# A nanobody against PTS fructose transporter subunit IIA

A phenylalanine on a target helix marks the site that this nanobody (VHH) is modelled to cover. The target is the IIA subunit of a PTS fructose transporter from Gammaproteobacteria.

Target sequence: MAVNLLLVTHGRIGAEILDSARATFGGELPMLCNSVPISHDCEPDTVIAEIQRLVDALADNTELLILTDLYGATPCNITHHYAHHAKINIIAGVNLPMVIRLLNYSHASTDELINKAISGGREGILVV

Starting nanobody: QVQLVESGGGLVQAGASLRLSCAASGSINDDDVVYVGWYRQAPGKQRELVAAIWASSGYINYADSVKGRFTISRDRAKNMVYLQMNSLKPEDTAVYYCNFRLEVGPLFWDSWGQGTQVTVSS

Computed backbone of the complex, before any changes:
């Protein structure tokens, strides 16, 4: 069972997080990762179509973990469209520590990856 | 505080084989190991992943350029990591670095060896 990552964020937040993570893995990520930017003036149907293309391209026995930045209602709160999809799990509050933790445990089960994402994101926030 | 020492590099002709070894020493808690692997850096290029073993899943990743020719293996009892390199090509010429990634509290730490030179002549 494989898990693919999709970052759905305001602007290029997701793309920049993936670029930063890629540098720590020698230029190649150990999971299939994509990002979909949501602009201020986005058309929801266009963004849904882009996400749907990625969902339709999922290989057999592959699940999708969607990471978003802010939980809540916006004109582009599109990931709720997938809230009840059997192969899709959604986590809000993405940060770089969350993504690094996920990648460090690539090829783990979906349930373990969700737990690692939550713990990685929370534990990566420290007073120094 | 993991110390890594690579060995097994050298000068060989195209088509030859080499086996690289990485001896890990120091305070290693096996449960903290995220992955072990080999990277390489050719002159004028960025360091790139060659092969890695993810510790928890046992998954092995190879760069496309080395699939079918290189094999990574790990002896956990001896704290050794190996890279068997077969059918070597001039483009495999690089310094090869052993890498352990360790989970340290909420963070991670990469340990690197000093590197071993592999030179493949045509």
């Amino acid at each position: 069972m494989a898990v693919n990552l999709l970052l759905v964020t305001h602007g290029r937040i997701g793309a920049e997080i993936l670029d930063s993570a890629r540098a720590t893995f020698g230029g190649e990520l150990p999971m299939l990762c994509n990002s979909v930017p949501i602009s201020h003036d986005c058309e929801p149907d266009t963004v849904i179509a882009e996400i749907q293309r990625l969902v339709d391209a999922l290989a057999d026995n592959t699940e999708l973990l969607i990471l978003t930045d802010l939980y809540g209602a916006t004109p582009c709160n599109i990931t709720h469209h997938y809230a009840h999809h059997a192969k899709i799990n959604i986590i809000a509050g993405v940060n770089l520590p969350m993504v690094i933790r996920l990648l460090n445990y690539s090829h783990a089960s979906t349930d373990e990856l969700i737990n690692k994402a939550i713990s990685g994101g929370r534990e990566g926030i420290l007073v120094v | 505080q993991v110390q890594l020492v690579e060995s097994g590099g050298g000068l060989v002709q195209a088509g030859a084989s080499l086996r690289l070894s990485c001896a890990a020493s120091g305070s290693i808690n096996d449960d903290d190991v995220v992955y072990v692997g080999w990277y390489r850096q050719a002159p004028g290029k960025q360091r790139e992943l060659v092969a890695a073993i993810w510790a928890s899943s046992g998954y092995i990743n190879y760069a496309d350029s080395v699939k079918g020719r290189f094999t990574i293996s790990r002896d956990r009892a001896k704290n050794m990591v190996y890279l068997q390199m077969n059918s070597l090509k001039p483009e495999d010429t690089a310094v090869y670095y052993c890498n352990f990634r360790l989970e340290v509290g909420p963070l991670f730490w990469d340990s690197w060896g000093q590197g071993t030179q592999v030179t493949v002549s045509s």

Numbering is sequential along each chain and follows no antibody scheme. All structures and outcomes here come from computer predictions of the interface, and none is measured.

In the starting model, the binder's Y35 and W54 rest against that phenylalanine, target F25, while CDR3 reaches target T24, I100, R101, N104, Y105 and E123. Substitutions always refer to the binder, and each mutant is built on and compared with the running best.

## 1. Y35W

Y35W leaves predicted affinity about unchanged. The CDR1 tyrosine lies against target F25. Tryptophan offers a larger aromatic face, but the mutant has no reliable pose to show whether that face is used. The starting design remains the running best.

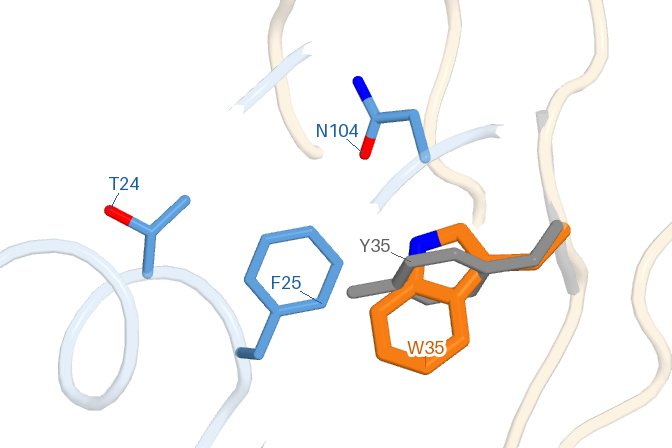
Y35W near target T24, F25 and N104, with the old side chain in gray, the new one in orange and target residues in blue. Throughout, dashed lines are the polar contacts of just the one model drawn; a bond that most other predictions lack is treated as absent in the text.

## 2. P106S

P106S is disfavored by the calculation. This CDR3 proline touches target E123, and the serine mutant cannot be placed with confidence. Proline's ring may help both as a contact surface and as a restraint on the loop, so it stays.

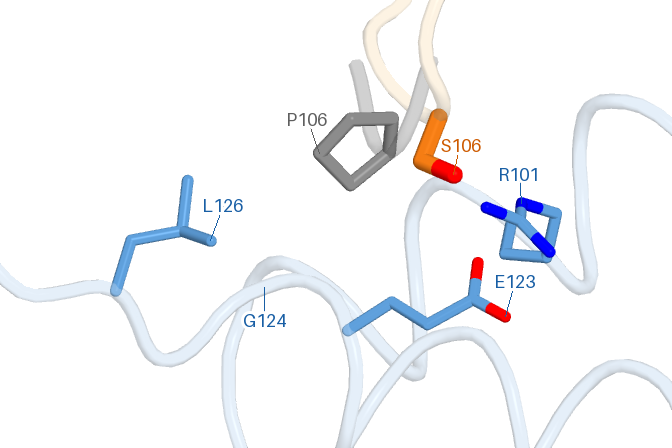
P106S laid onto the earlier design's pose, with target R101, E123, G124 and L126.

## 3. S57Q/D110L

S57Q/D110L makes little difference to predicted affinity. S57 in CDR2 sits against target H107, while D110 in CDR3 has no lasting target contact. The mutant's pose is too uncertain to interpret, and neither substitution is kept.

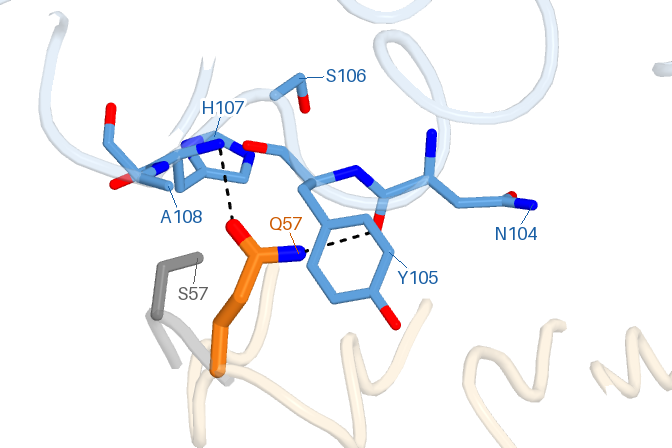
S57Q beside target N104, Y105, S106, H107 and A108.

## 4. R101I/V104S

With R101I/V104S, predicted affinity rises sharply, and this mutant becomes the running best. In CDR3, the binder's R101 had hydrogen-bonded to target N104 and the backbone of T24; isoleucine instead packs against target F25. Binder position 104 makes no steady contact as either valine or serine.

Elsewhere, binder Y35 gains a hydrogen bond to the F25 backbone and S56 meets target N104. Binder Y59 leaves target H107, and E103 loses its hydrogen bond and packing with target Y105. A nonpolar neighbor plausibly suits the F25 ring better than a charged one, though the two substitutions are not tested separately.

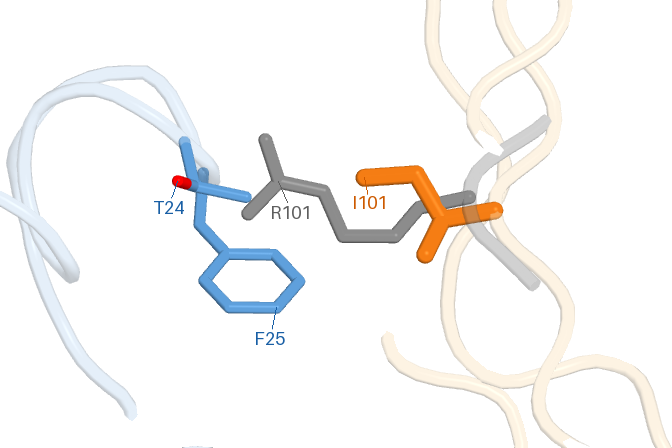
R101I by target T24 and F25, with the old binder laid onto the new pose.

## 5. L102F/D110E

The calculation favors L102F/D110E, and both substitutions join the running best. Neither CDR3 position touches the target consistently, before or after. Binder F108 picks up contact with target T24, while S56 loses its packing on N104. An indirect effect on loop shape is possible, but the contacts do not explain the gain or assign it to either substitution.

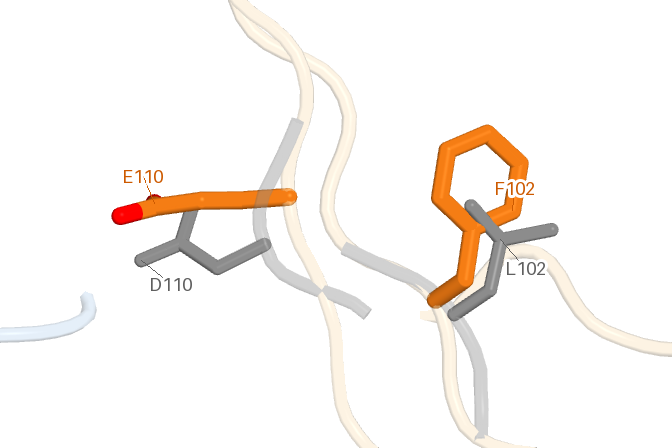
L102F/D110E, with no target residue close enough to be drawn.

## 6. V34A/P106A

Predicted affinity falls steeply with V34A/P106A, which is discarded. V34 in CDR1 rests on target F25 and N104, whereas alanine only grazes N104. Binder position 106, by now against target L126, keeps that contact as alanine. Framework Y39 also loses a hydrogen bond to the backbone of target G26. Thinner packing around F25 is a likely cost, but removing the proline may contribute too.

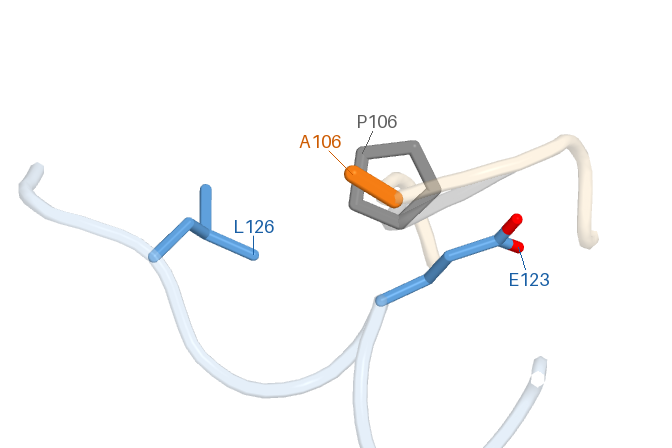
P106A next to target E123 and L126.

## 7. I101Y/P106N

I101Y/P106N is strongly disfavored by the calculation and is dropped. It replaces the isoleucine on target F25 and the proline on target L126, and no dependable pose emerges. Tyrosine may be too bulky, or asparagine a poor substitute for the rigid, nonpolar proline; the pair cannot tell these apart.

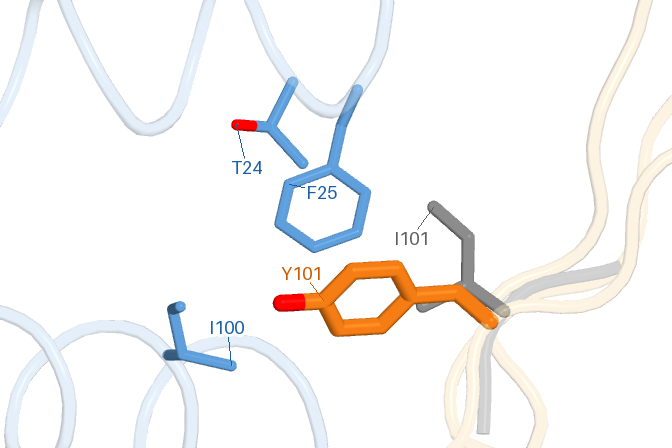
I101Y near target T24, F25 and I100.

## 8. I101L

I101L alone brings a large fall in predicted affinity. Isoleucine's contact with target F25 gives way to a model with no trustworthy placement. Leucine has the same size and a similar hydrophobicity, but branches one carbon farther from the backbone. This suggests that shape matters here, either for meeting F25 or for supporting CDR3. Isoleucine stays.

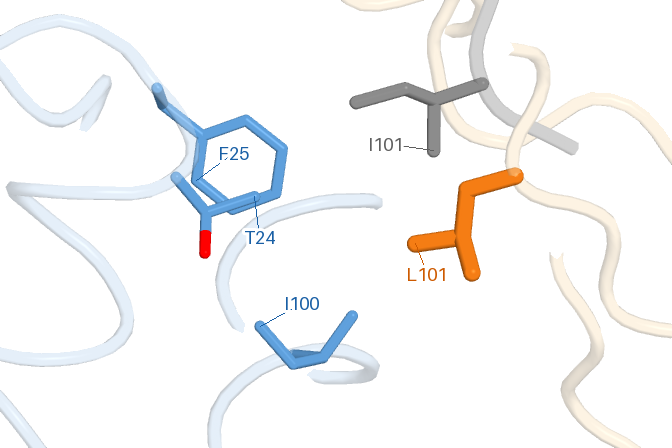
I101L near target T24, F25 and I100.

## 9. S56L/S57L

The calculation heavily disfavors S56L/S57L. In CDR2, S56 only brushes target N104, Y105 and H107, and S57 rests on H107. The new L56 packs on Y105, and L57 spreads across P30, N104, Y105 and H107.

However, binder V34 loses target F25, and Y39 loses its hydrogen bond to the G26 backbone. The added bulk may shift the binder away from these contacts, trading them for a largely polar edge of the site. Both serines are retained.

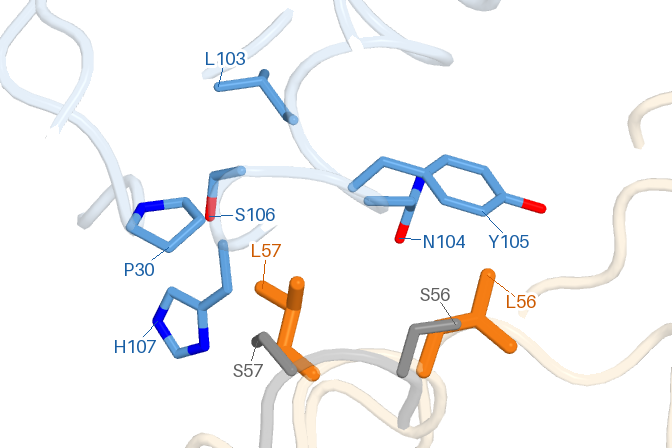
S56L/S57L among target P30, L103, N104, Y105, S106 and H107.

## 10. W54R/Y59M

For W54R/Y59M, predicted affinity falls a long way. In CDR2, W54 spans target F25, P30, L103 and N104, while Y59 lies on P30 and hydrogen-bonds to E28. The mutant finds no convincing pose and is set aside. Charged arginine seems ill suited to W54's mostly nonpolar patch, and methionine lacks tyrosine's hydroxyl, so either could be responsible.

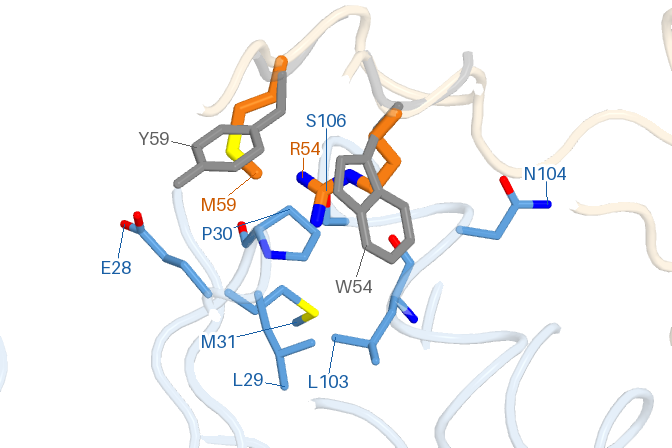
W54R/Y59M laid onto the earlier design's pose, with target E28, L29, P30, M31, L103, N104 and S106.

## 11. G105R

G105R is disfavored by a wide margin in the calculation. The backbone of this CDR3 glycine hydrogen-bonds to target R101. Arginine loses that bond and instead packs on target E123 and forms a salt bridge with it, while binder F108 gains contact with F25.

The new positive charge also lies close to target R101 and K116. Repulsion and the lost backbone bond probably outweigh the salt bridge, and glycine is kept.

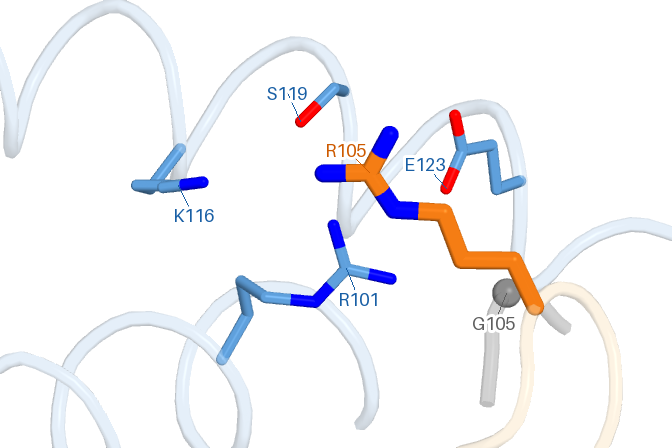
G105R with target R101, K116, S119 and E123.

## 12. Y35F

Predicted affinity rises with Y35F, making it the running best. Phenylalanine keeps the packing on target F25 but gives up tyrosine's hydrogen bond to that residue's backbone. The hydroxyl may cost more to strip of water than its bond returns. Since tryptophan brought no gain in the starting design, fit seems to matter more than ring size.

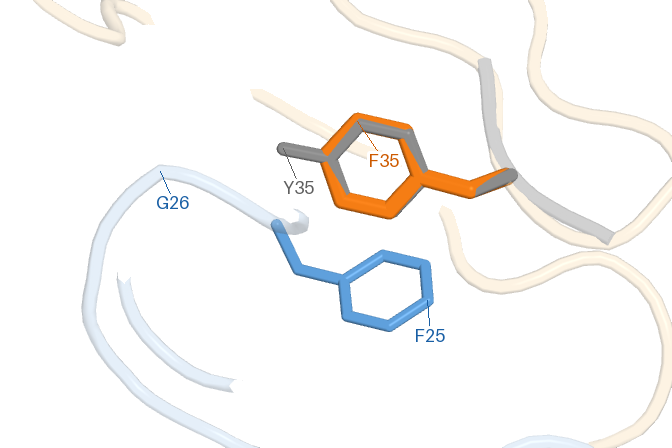
Y35F against target F25 and G26.

## 13. F35M/G105V

F35M/G105V sends predicted affinity far down and is not carried forward. Methionine still touches target F25, though without an aromatic face. Valine meets target E123 but loses glycine's backbone hydrogen bond to target R101, and binder Y39 comes away from G26. Both replacements of G105 lose the same bond, hinting that the loop needs glycine's small size or flexibility, although F35M may share the cost.

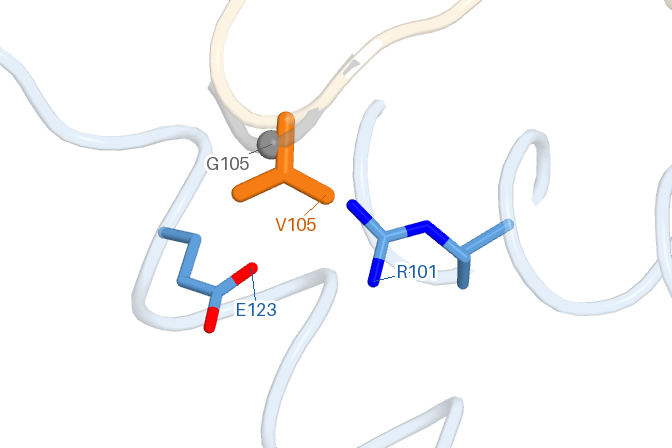
G105V beside target R101 and E123.

## 14. S57T

S57T is disfavored by the calculation, so serine remains. Both side chains rest on target H107, and neighboring binder S56 even gains a hydrogen bond to the backbone of target N104. These contacts do not account for the decline.

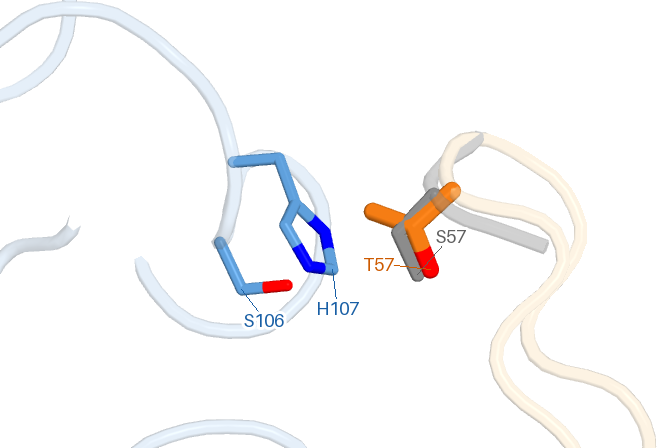
S57T next to target S106 and H107.

## 15. E103T

Predicted affinity falls with E103T. The CDR3 glutamate lies along target R101 and forms a salt bridge with it, whereas the shorter, neutral threonine holds no steady target contact. Losing that charge pair is the likely cause, and glutamate is kept.

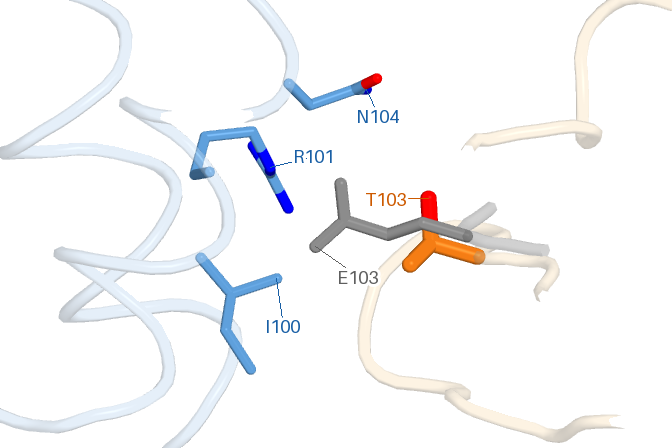
E103T near target I100, R101 and N104.

## The best design and what the target wants

The best design overall is mutant 12, carrying Y35F/R101I/L102F/V104S/D110E. Its modelled interface is confident, and its predicted affinity is far above that of the start.

Final nanobody: QVQLVESGGGLVQAGASLRLSCAASGSINDDDVVFVGWYRQAPGKQRELVAAIWASSGYINYADSVKGRFTISRDRAKNMVYLQMNSLKPEDTAVYYCNFIFESGPLFWESWGQGTQVTVSS

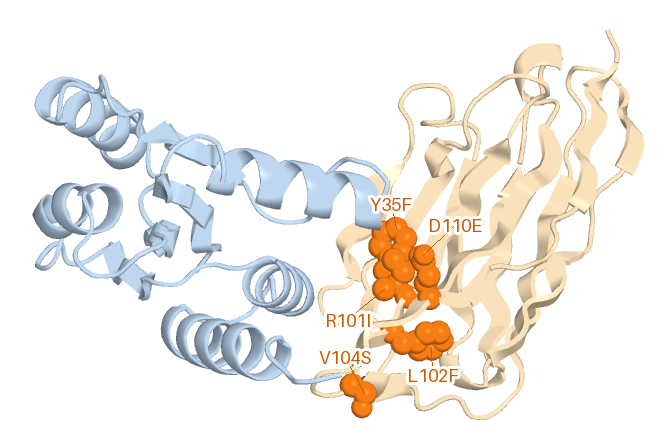
The whole final complex, with the target in pale blue, the binder in pale orange and side chains that differ from the start as orange spheres.

The predictions favor a closely fitted nonpolar cluster around target F25, made of binder V34, F35, W54 and I101. Phenylalanine is preferred to tyrosine at 35, and isoleucine to leucine at 101. Beside this cluster, framework Y39 and L49 cover target G26, Y59 rests on P30, and F108 meets T24 and I100.

At target R101, the predictions favor an acidic side chain at binder position 103 and a glycine at 105 whose backbone can hydrogen-bond. They also favor proline at binder 106, against target L126, and small serines at 56 and 57, by target N104 and H107.

The changes to avoid, by these calculations, are shrinking or charging the cluster around F25, placing a positive charge near target R101 and K116, and enlarging both CDR2 serines. Extra contacts at the edge of the site do not appear to repay disturbing its center.